Tuning a helical minibinder against a Rhodospirillales fibronectin-binding protein

Target sequence: MPVATMMRRTVLGAALAMGLAGAALAQGADDLSGTYQVQGQNPGSGQGTYGADITVKMVGEVYQLTWASGDQQAVGSGLRLGDTFAVTWQDPKSKESAIAVYIIMPDGGLKGRWAPLGAESAGTEDWTRKP

Starting binder sequence: DLEELIRLLREFQRLQKEFKREKAYLQLEPPGSPEAEKRIKRIEELADQMTEVFIKILQVMMRMMAEMAESQ

Predicted structure:
């Protein structure tokens, strides 16, 4: 199963903008560890937005990530460089992989794009910190 | 491919500088103020553009690596 399909399992993820004014600025900027609610769009004009849950854990100088949406799962490795967070995702069963890049927003959320290896189109993901 | 990569890298650097500047200005604004809202909207636009440019950089690099492997 392609990584794009892995992330396409849908439900309404109303990524309502959490109130951005000041609430999360300090907490999200220095350590990305935590849990996030994700609203995503699959690459291309193929149908499908999706919701997902992501965990992020700092392990030394890098990050380990999990992504889950229903029965679908991916694992990731991440590297933060300033405001940019680069991630590789992999389906642990199929071993299909994707590249991703996210920008760390002032509210502690992330705004990113991702693409399966070899793909010419990218999907999007918006991450909102869970309390 | 090399010309495109250089162009994309320069664009990313320009966007990154603007993003950092807007974040700095945001810290000076009262939360919820009209100016804070303007800054947040601009920051969101910049983040979207930065991710678009960065993904293209990675895709160009992968294409260049594949082309080099074929010519070897």
């Amino acid at each position: 199963m392609p990584v794009a399909t892995m992330m396409r399992r849908t439900v309404l993820g109303a990524a309502l903008a959490m109130g951005l004014a000041g609430a999360a600025l300090a907490q999200g900027a220095d350590d990305l560890s935590g849990t996030y609610q994700v609203q995503g769009q699959n690459p291309g004009s193929g149908q499908g937005t999706y919701g997902a849950d992501i965990t992020v854990k700092m392990v030394g100088e890098v990050y380990q990530l999990t992504w889950a949406s229903g029965d679908q799962q991916a694992v990731g490795s991440g590297l933060r460089l300033g405001d940019t967070f680069a991630v590789t995702w992999q389906d642990p069963k199929s071993k299909e992989s994707a590249i991703a890049v996210y920008i760390i927003m002032p509210d502690g959320g992330l705004k990113g794009r991702w693409a399966p290896l070899g793909a010419e189109s990218a999907g999007t993901e918006d991450w909102t910190r869970k309390p | 491919d090399l010309e495109e990569l250089i162009r994309l890298l320069r664009e990313f650097q320009r966007l990154q500088k603007e993003f950092k500047r807007e974040k700095a200005y945001l810290q000076l604004e009262p939360p919820g103020s009209p100016e804070a809202e303007k800054r947040i909207k601009r920051i969101e636009e910049l983040a979207d553009q930065m991710t678009e440019v960065f993904i293209k950089i990675l895709q160009v690099m992968m294409r260049m690596m594949a082309e080099m492997a074929e010519s070897q």

The target is a fibronectin-binding protein from Rhodospirillales, or possibly one domain of it. The site is a set of strands displaying Ile99, Val101, Ile103 and Met105 beside the basic Lys111 and Arg113, with Asp83, Pro106 and Leu117 in nearby loops.

The 72-residue binder meets it with two helices. Helix 1 sets Phe19 against target Ile103 and pairs Lys23 with target Asp83, while helix 2 lays Ala47, Met50, Thr51, Phe54, Ile55 and Leu58 along the strands. All structures and outcomes here are computed, with no experiment behind them. Each step makes substitutions in the template, meaning the best binder so far.

1. When p.Ile43Tyr, p.Thr51Asn, p.Ile55Asp and p.Gln59Tyr are introduced into the template, predicted binding is greatly weakened. The variant cannot be placed reliably. Binder Thr51 and Ile55 normally cover target Val101 and its hydrophobic neighbours, where polar groups would be costly to bury. That is a plausible cause, though either tyrosine could contribute. The starting design remains the template.

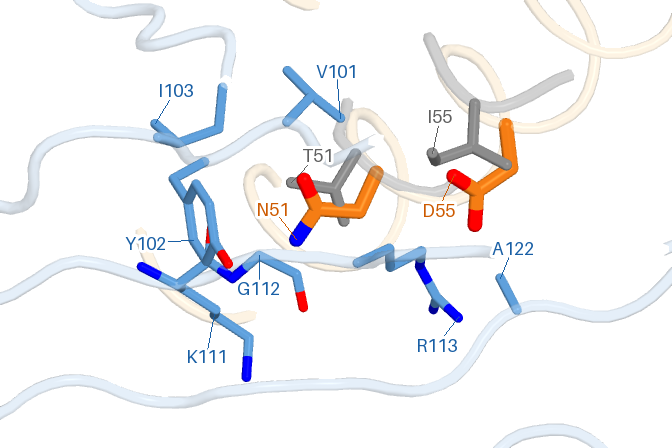
p.Thr51Asn and p.Ile55Asp overlaid on the earlier pose, with old side chains gray, new ones orange, and target residues including Val101, Ile103 and Arg113 blue. These views use one predicted model apiece and draw its polar contacts as dashes; the discussion ignores those that don't recur across predictions.

2. Here p.Lys20Arg is evaluated, and the result is predicted to bind about as tightly as the template. Binder Lys20 only grazes target Asp83, whereas arginine forms a salt bridge with it. That carboxylate already pairs with binder Lys23, so another partner may add little. Lys20 stays.

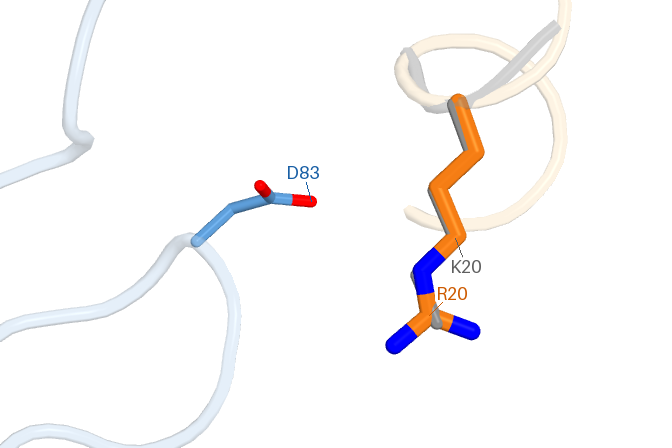
p.Lys20Arg beside target Asp83.

3. p.Phe19Val, p.Leu26Ile and p.Ile43Val versus the template: much weaker, by prediction. In the template, Phe19 rests against target Asp83 and Ile103, and Leu26 and Ile43 meet target Pro106. The variant has no dependable pose. Shorter or differently branched side chains may fail to reach these surfaces, and none is kept.

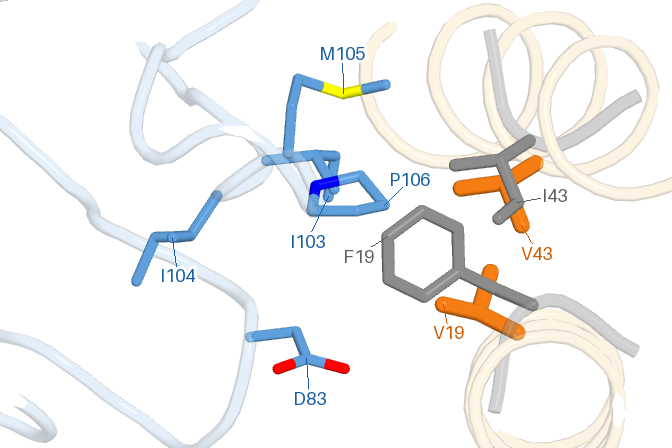
p.Phe19Val and p.Ile43Val near target Asp83, Ile103 and Pro106.

4. The effect of p.Ile43Leu on modelled target engagement is an improvement over the template. Both isomers touch target Pro106, and binder Glu44 gains contact with target Lys111. Moving the branch away from the backbone may ease the fit, and leucine generally suits a helix better. Leu43 joins the template.

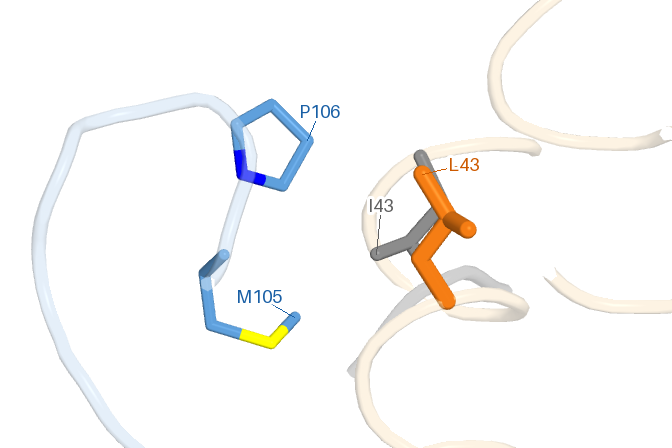
p.Ile43Leu beside target Met105 and Pro106.

5. p.Lys23Tyr leaves the binder's predicted hold far looser than the template's. Binder Lys23 bridges to target Asp83 and leans on target Pro106; with tyrosine, no convincing arrangement emerges. A neutral ring cannot replace the ion pair, and its bulk may also interfere. The lysine is retained.

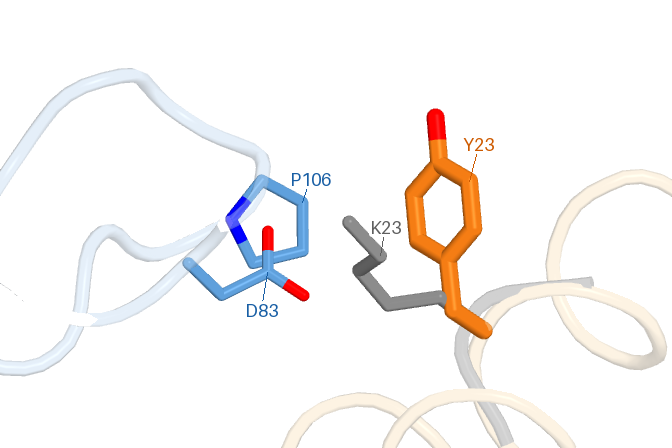
p.Lys23Tyr overlaid on the earlier pose near target Asp83 and Pro106.

6. For the p.Met50Ile variant, predicted affinity falls sharply relative to the template. Either side chain contacts target Ile103. Elsewhere, binder Gln16 gains a hydrogen bond to target Thr84, and binder Glu44 loses target Lys111. These small changes do not explain so large a drop, although methionine's flexibility may matter. Met50 stays.

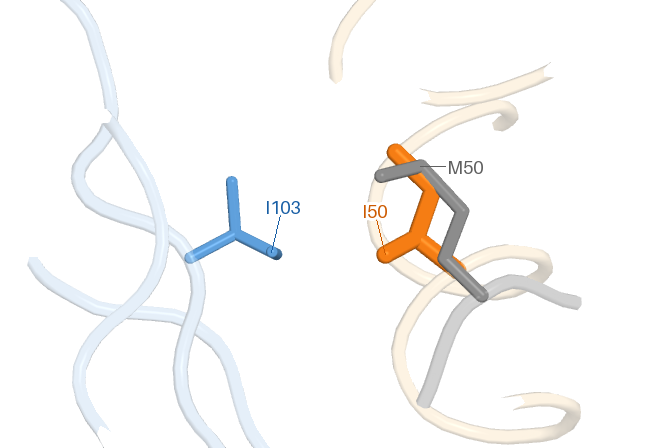
p.Met50Ile against target Ile103.

7. When p.Ala47Leu, p.Asp48Val and p.Phe54Leu enter the template, computed binding is severely weakened. No trustworthy pose remains. Binder Ala47 normally nestles among target Ile103, Met105 and Lys111, binder Asp48 pairs with target Arg113, and binder Phe54 covers target Val101. Crowding at 47 and the missing charge at 48 are both suspects. The set is discarded.

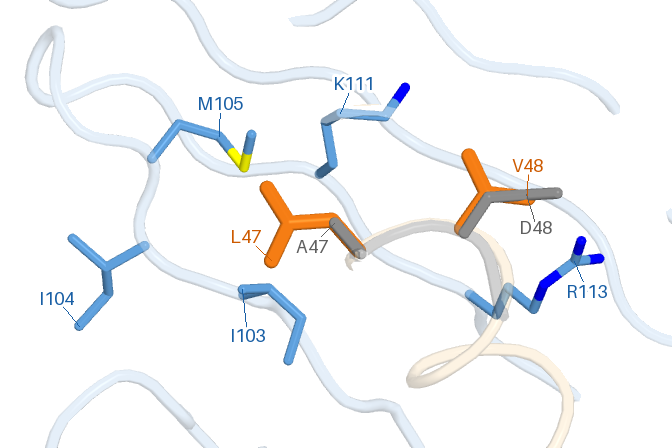
p.Ala47Leu and p.Asp48Val overlaid on the earlier pose near target Ile103, Met105, Lys111 and Arg113.

8. The substitution under test is p.Gln16Leu, and it gives a far looser predicted binder than the template. Binder Gln16 only brushes target Thr84, yet the variant finds no reliable placement. A polar side chain may be preferable near that hydroxyl, but so faint a contact hardly accounts for the effect. The template is unchanged.

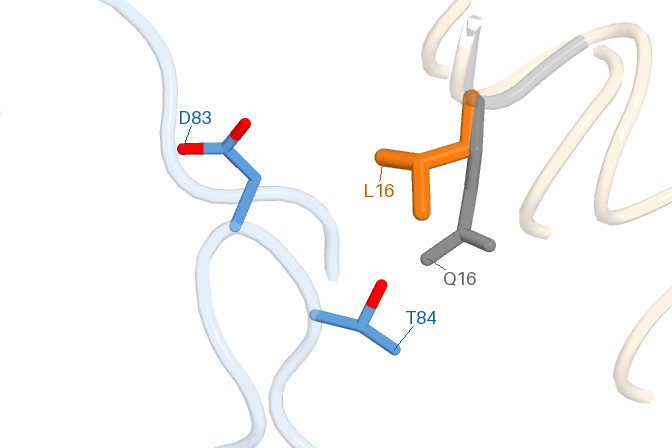
p.Gln16Leu overlaid on the earlier pose beside target Asp83 and Thr84.

9. p.Lys23Arg versus the template: weaker in the prediction. Arginine preserves the salt bridge to target Asp83 but gives up lysine's contact with target Pro106. Taken with step 5, this suggests that the position needs lysine's shape as well as its charge, so Lys23 remains.

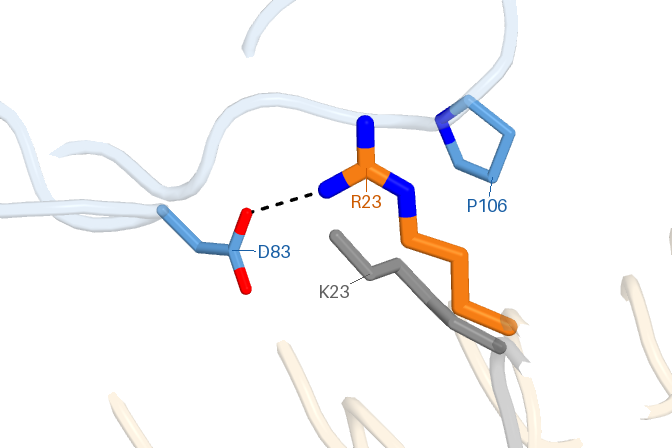
p.Lys23Arg with target Asp83 and Pro106.

10. The effect of p.Phe12Tyr, p.Gln16Ala and p.Phe19Met is a large reduction in predicted engagement relative to the template. Binder Tyr12 hydrogen-bonds to target Thr84, and binder Lys23 to the backbone of target Ile104. However, Ala16 makes no lasting contact, and Met19 only skims target Asp83 and Ile103, where the phenyl ring sits firmly and also reaches Met105. The new hydrogen bonds perhaps cannot repay the lost packing. Nothing is carried forward.

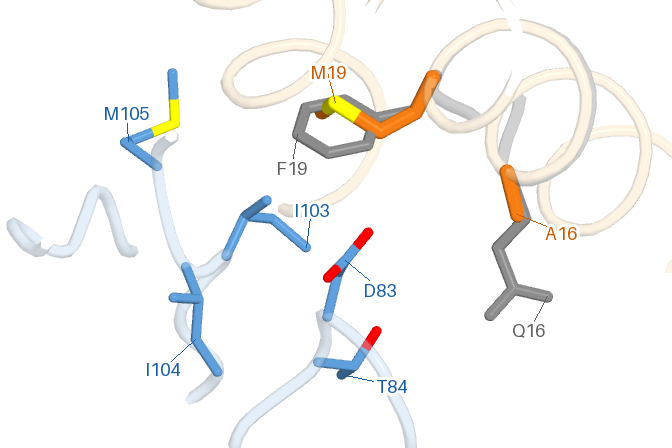
p.Phe19Met and p.Gln16Ala near target Asp83, Thr84, Ile103 and Met105.

11. Together, p.Lys23Tyr, p.Ala47Tyr, p.Thr51Glu and p.Gln59Phe leave the modelled hold much looser than the template's. The variant's placement is uncertain. Tyr23 is already damaging alone, so little can be concluded about the rest, although they add bulk at 47 and replace side chains that hydrogen-bond to target Arg113 and the backbone of target Ala119. All are dropped.

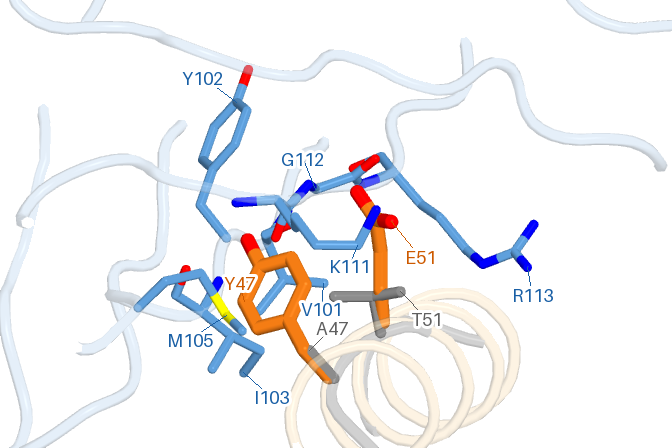
p.Ala47Tyr and p.Thr51Glu overlaid on the earlier pose near target Ile103, Met105 and Arg113.

12. For the variant with p.Glu44Asn, p.Leu58Ala and p.Gln59Met, predicted affinity rises above the template's. Binder Met59 trades a hydrogen bond to the target Ala119 backbone for packing along target Glu120 and Ser121. Binder Ala58 still meets target Ile99, though binder Ile55 loses it, and Asn44 only grazes target Met105 and Lys111. A better fit against the loop could explain the gain, but no substitution is isolated. All three enter the template.

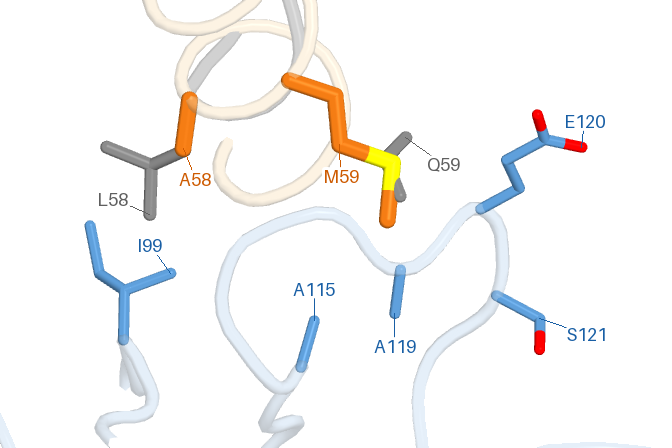
p.Gln59Met and p.Leu58Ala near target Ile99, Glu120 and Ser121, with the old binder overlaid on the new pose.

13. When p.Asn44Asp is introduced into the template, predicted binding is essentially unchanged. The aspartate settles against target Lys111 and forms a salt bridge. The cost of stripping water from both charges may offset their attraction. The template keeps Asn44.

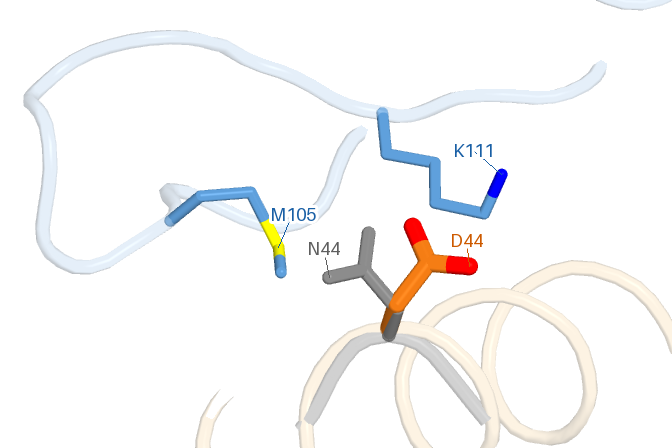
p.Asn44Asp beside target Met105 and Lys111.

14. This step evaluates p.Asn44Leu, p.Ala47Gly, p.Asp48His and p.Met61Gln, and the result is expected to bind far more loosely than the template. No credible pose is found. Glycine removes the methyl group facing target Ile103 and Met105 and tends to destabilize helices, while histidine removes the acid paired with target Arg113. These seem likelier causes than binder positions 44 and 61, which have little or no contact in the template. None is adopted.

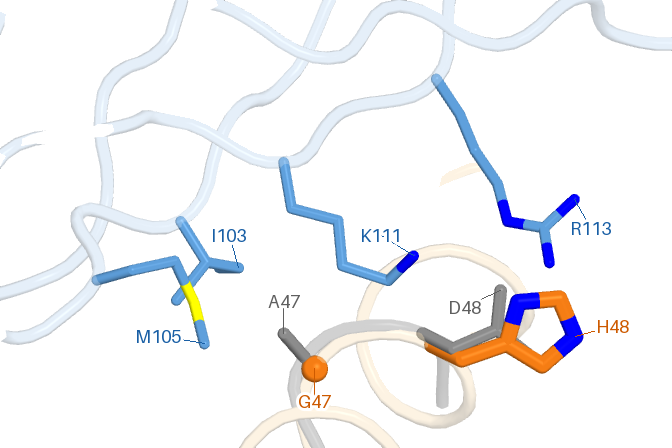
p.Ala47Gly and p.Asp48His overlaid on the earlier pose near target Ile103, Met105, Lys111 and Arg113.

15. p.Gln13Leu, p.Ile55Phe and p.Met62Val versus the template: weaker, as computed. Binder Phe55 adds target Ile99 and Ala115 to isoleucine's contacts, but Val62 no longer reaches target Leu117, and position 13 stays off the interface. Binder Lys23, Glu52 and Ala58 also lose packing. The ring may prop the helix away, or the shorter residue at 62 may be responsible. The template stands.

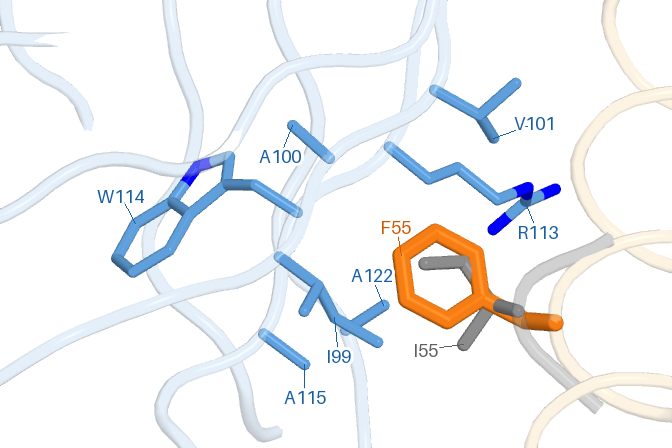
p.Ile55Phe among target Ile99, Val101, Arg113, Trp114 and Ala115.

16. The effect of p.Thr51Ala, p.Phe54Gly and p.Ala58Val is better predicted engagement than the template's. Binder Ala51 keeps only target Gly112, Gly54 just brushes target Met18 and Val101, and Val58 stays on target Ile99. The pose shifts: binder Asp48 moves its salt bridge from target Arg113 to Lys111, binder Glu52 pairs with Arg113, and binder Ile55 regains Ile99. Smaller side chains at 51 and 54 may let the helix reseat more favorably. The group becomes part of the template.

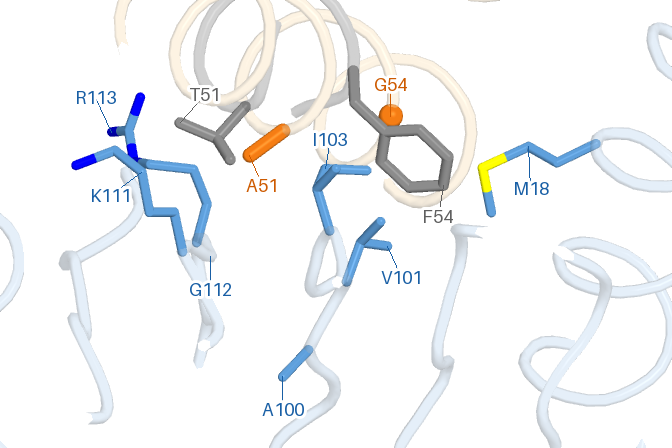
p.Thr51Ala and p.Phe54Gly near target Met18, Val101, Gly112 and Arg113.

17. p.Ala47Trp leaves the predicted hold far looser than the template's. Alanine fits against target Ile103, Met105 and Lys111, whereas the tryptophan variant cannot be positioned with confidence. The indole probably has no room, which agrees with the earlier sets containing leucine or tyrosine here. Ala47 stays.

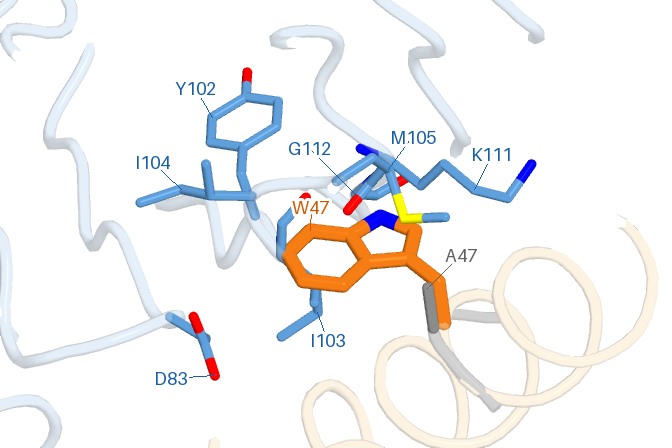
p.Ala47Trp overlaid on the earlier pose among target Ile103, Met105 and Lys111.

18. For the variant with p.Gln27Lys, p.Asn44Asp, p.Glu52Asp and p.Val58Ala, computed affinity rises relative to the template. Binder Asp44 pairs with target Lys111, Asp52 keeps the bridge to target Arg113, and binder Asp48 regains its own bridge to Arg113 along with a backbone hydrogen bond. Ala58 still touches target Ile99, and Lys27 has no persistent contact. The acids may work as a network, since Asp44 alone makes little difference in step 13. All four are carried forward.

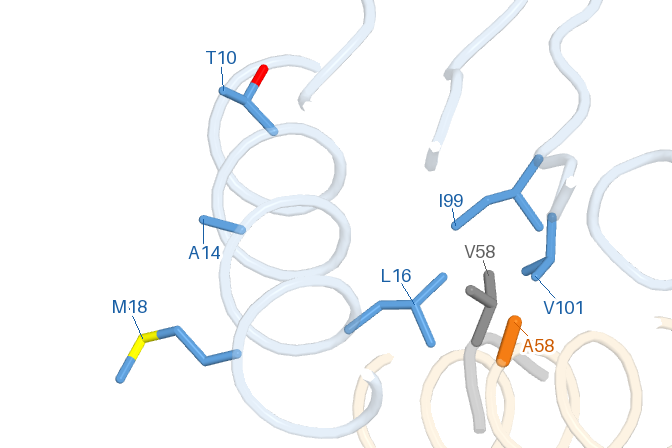
p.Val58Ala near target Leu16, Met18, Ile99 and Val101.

19. When p.Phe12Val is introduced into the template, predicted binding is weakened. Binder Phe12 lightly touches target Thr84 and Ile103; valine instead contacts target Met18, and the pose shifts. The ring may help orient helix 1 despite its slight direct contact. Phe12 is retained.

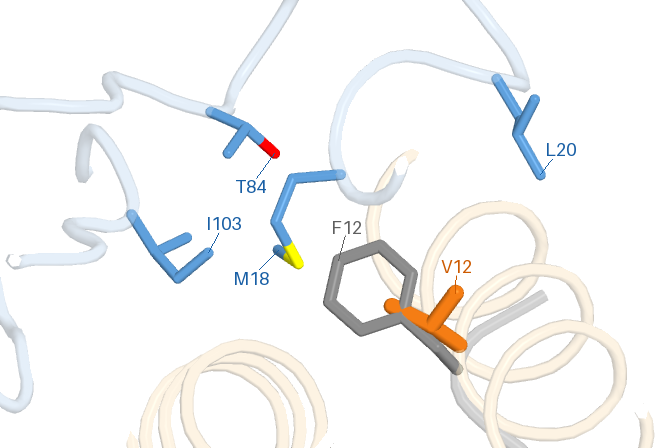
p.Phe12Val near target Met18, Leu20, Thr84 and Ile103.

The best design overall comes from step 18. It has a confidently modelled interface and is predicted to bind far better than the start, from which it differs by p.Gln27Lys, p.Ile43Leu, p.Glu44Asp, p.Thr51Ala, p.Glu52Asp, p.Phe54Gly, p.Leu58Ala and p.Gln59Met.

Final binder sequence: DLEELIRLLREFQRLQKEFKREKAYLKLEPPGSPEAEKRIKRLDELADQMADVGIKIAMVMMRMMAEMAESQ

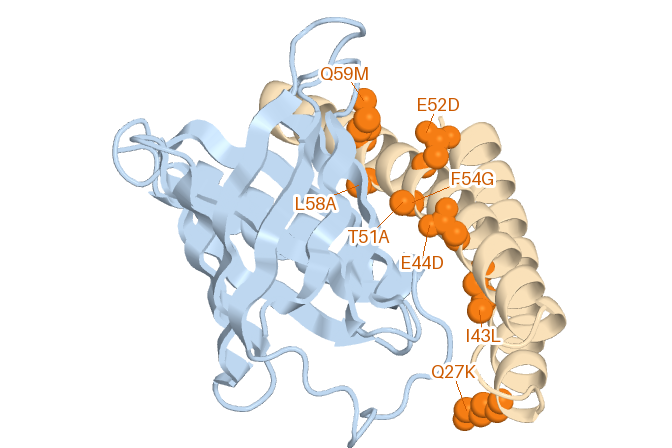
The whole final complex, with the target pale blue, the binder pale orange, and side chains that differ from the start as orange spheres.

So what does this target want? On binder helix 1, the predictions favor an aromatic Phe19 over target Ile103 and Met105, Lys23 spanning target Asp83 and Pro106, and an aliphatic Leu26 beside that proline. Binder Phe12 and Gln16 matter more than their faint contacts suggest.

On helix 2, they favor small residues at 47, 51, 54 and 58 facing the strands, though the last three are only tested in groups. Binder Met50 and Ile55 supply hydrophobic packing, and leucine is preferred to isoleucine at 43. Aspartates at 44, 48 and 52 complement target Lys111 and Arg113. Further along, binder Met59 covers target Ala115, Glu120 and Ser121, while binder Met61, Met62 and Met65 gather around target Leu12, with Met62 also reaching target Ile99 and Leu117.

The predictions argue against bulk at binder position 47, isoleucine at 50, leucine at 16, valine at 12, and even the conservative arginine at 23. Sets that remove the ring at 19 or the acid at 48 also fare badly. An extra salt bridge alone brings no clear predicted gain, so preserve the close fit against the strands first and arrange the charges around it.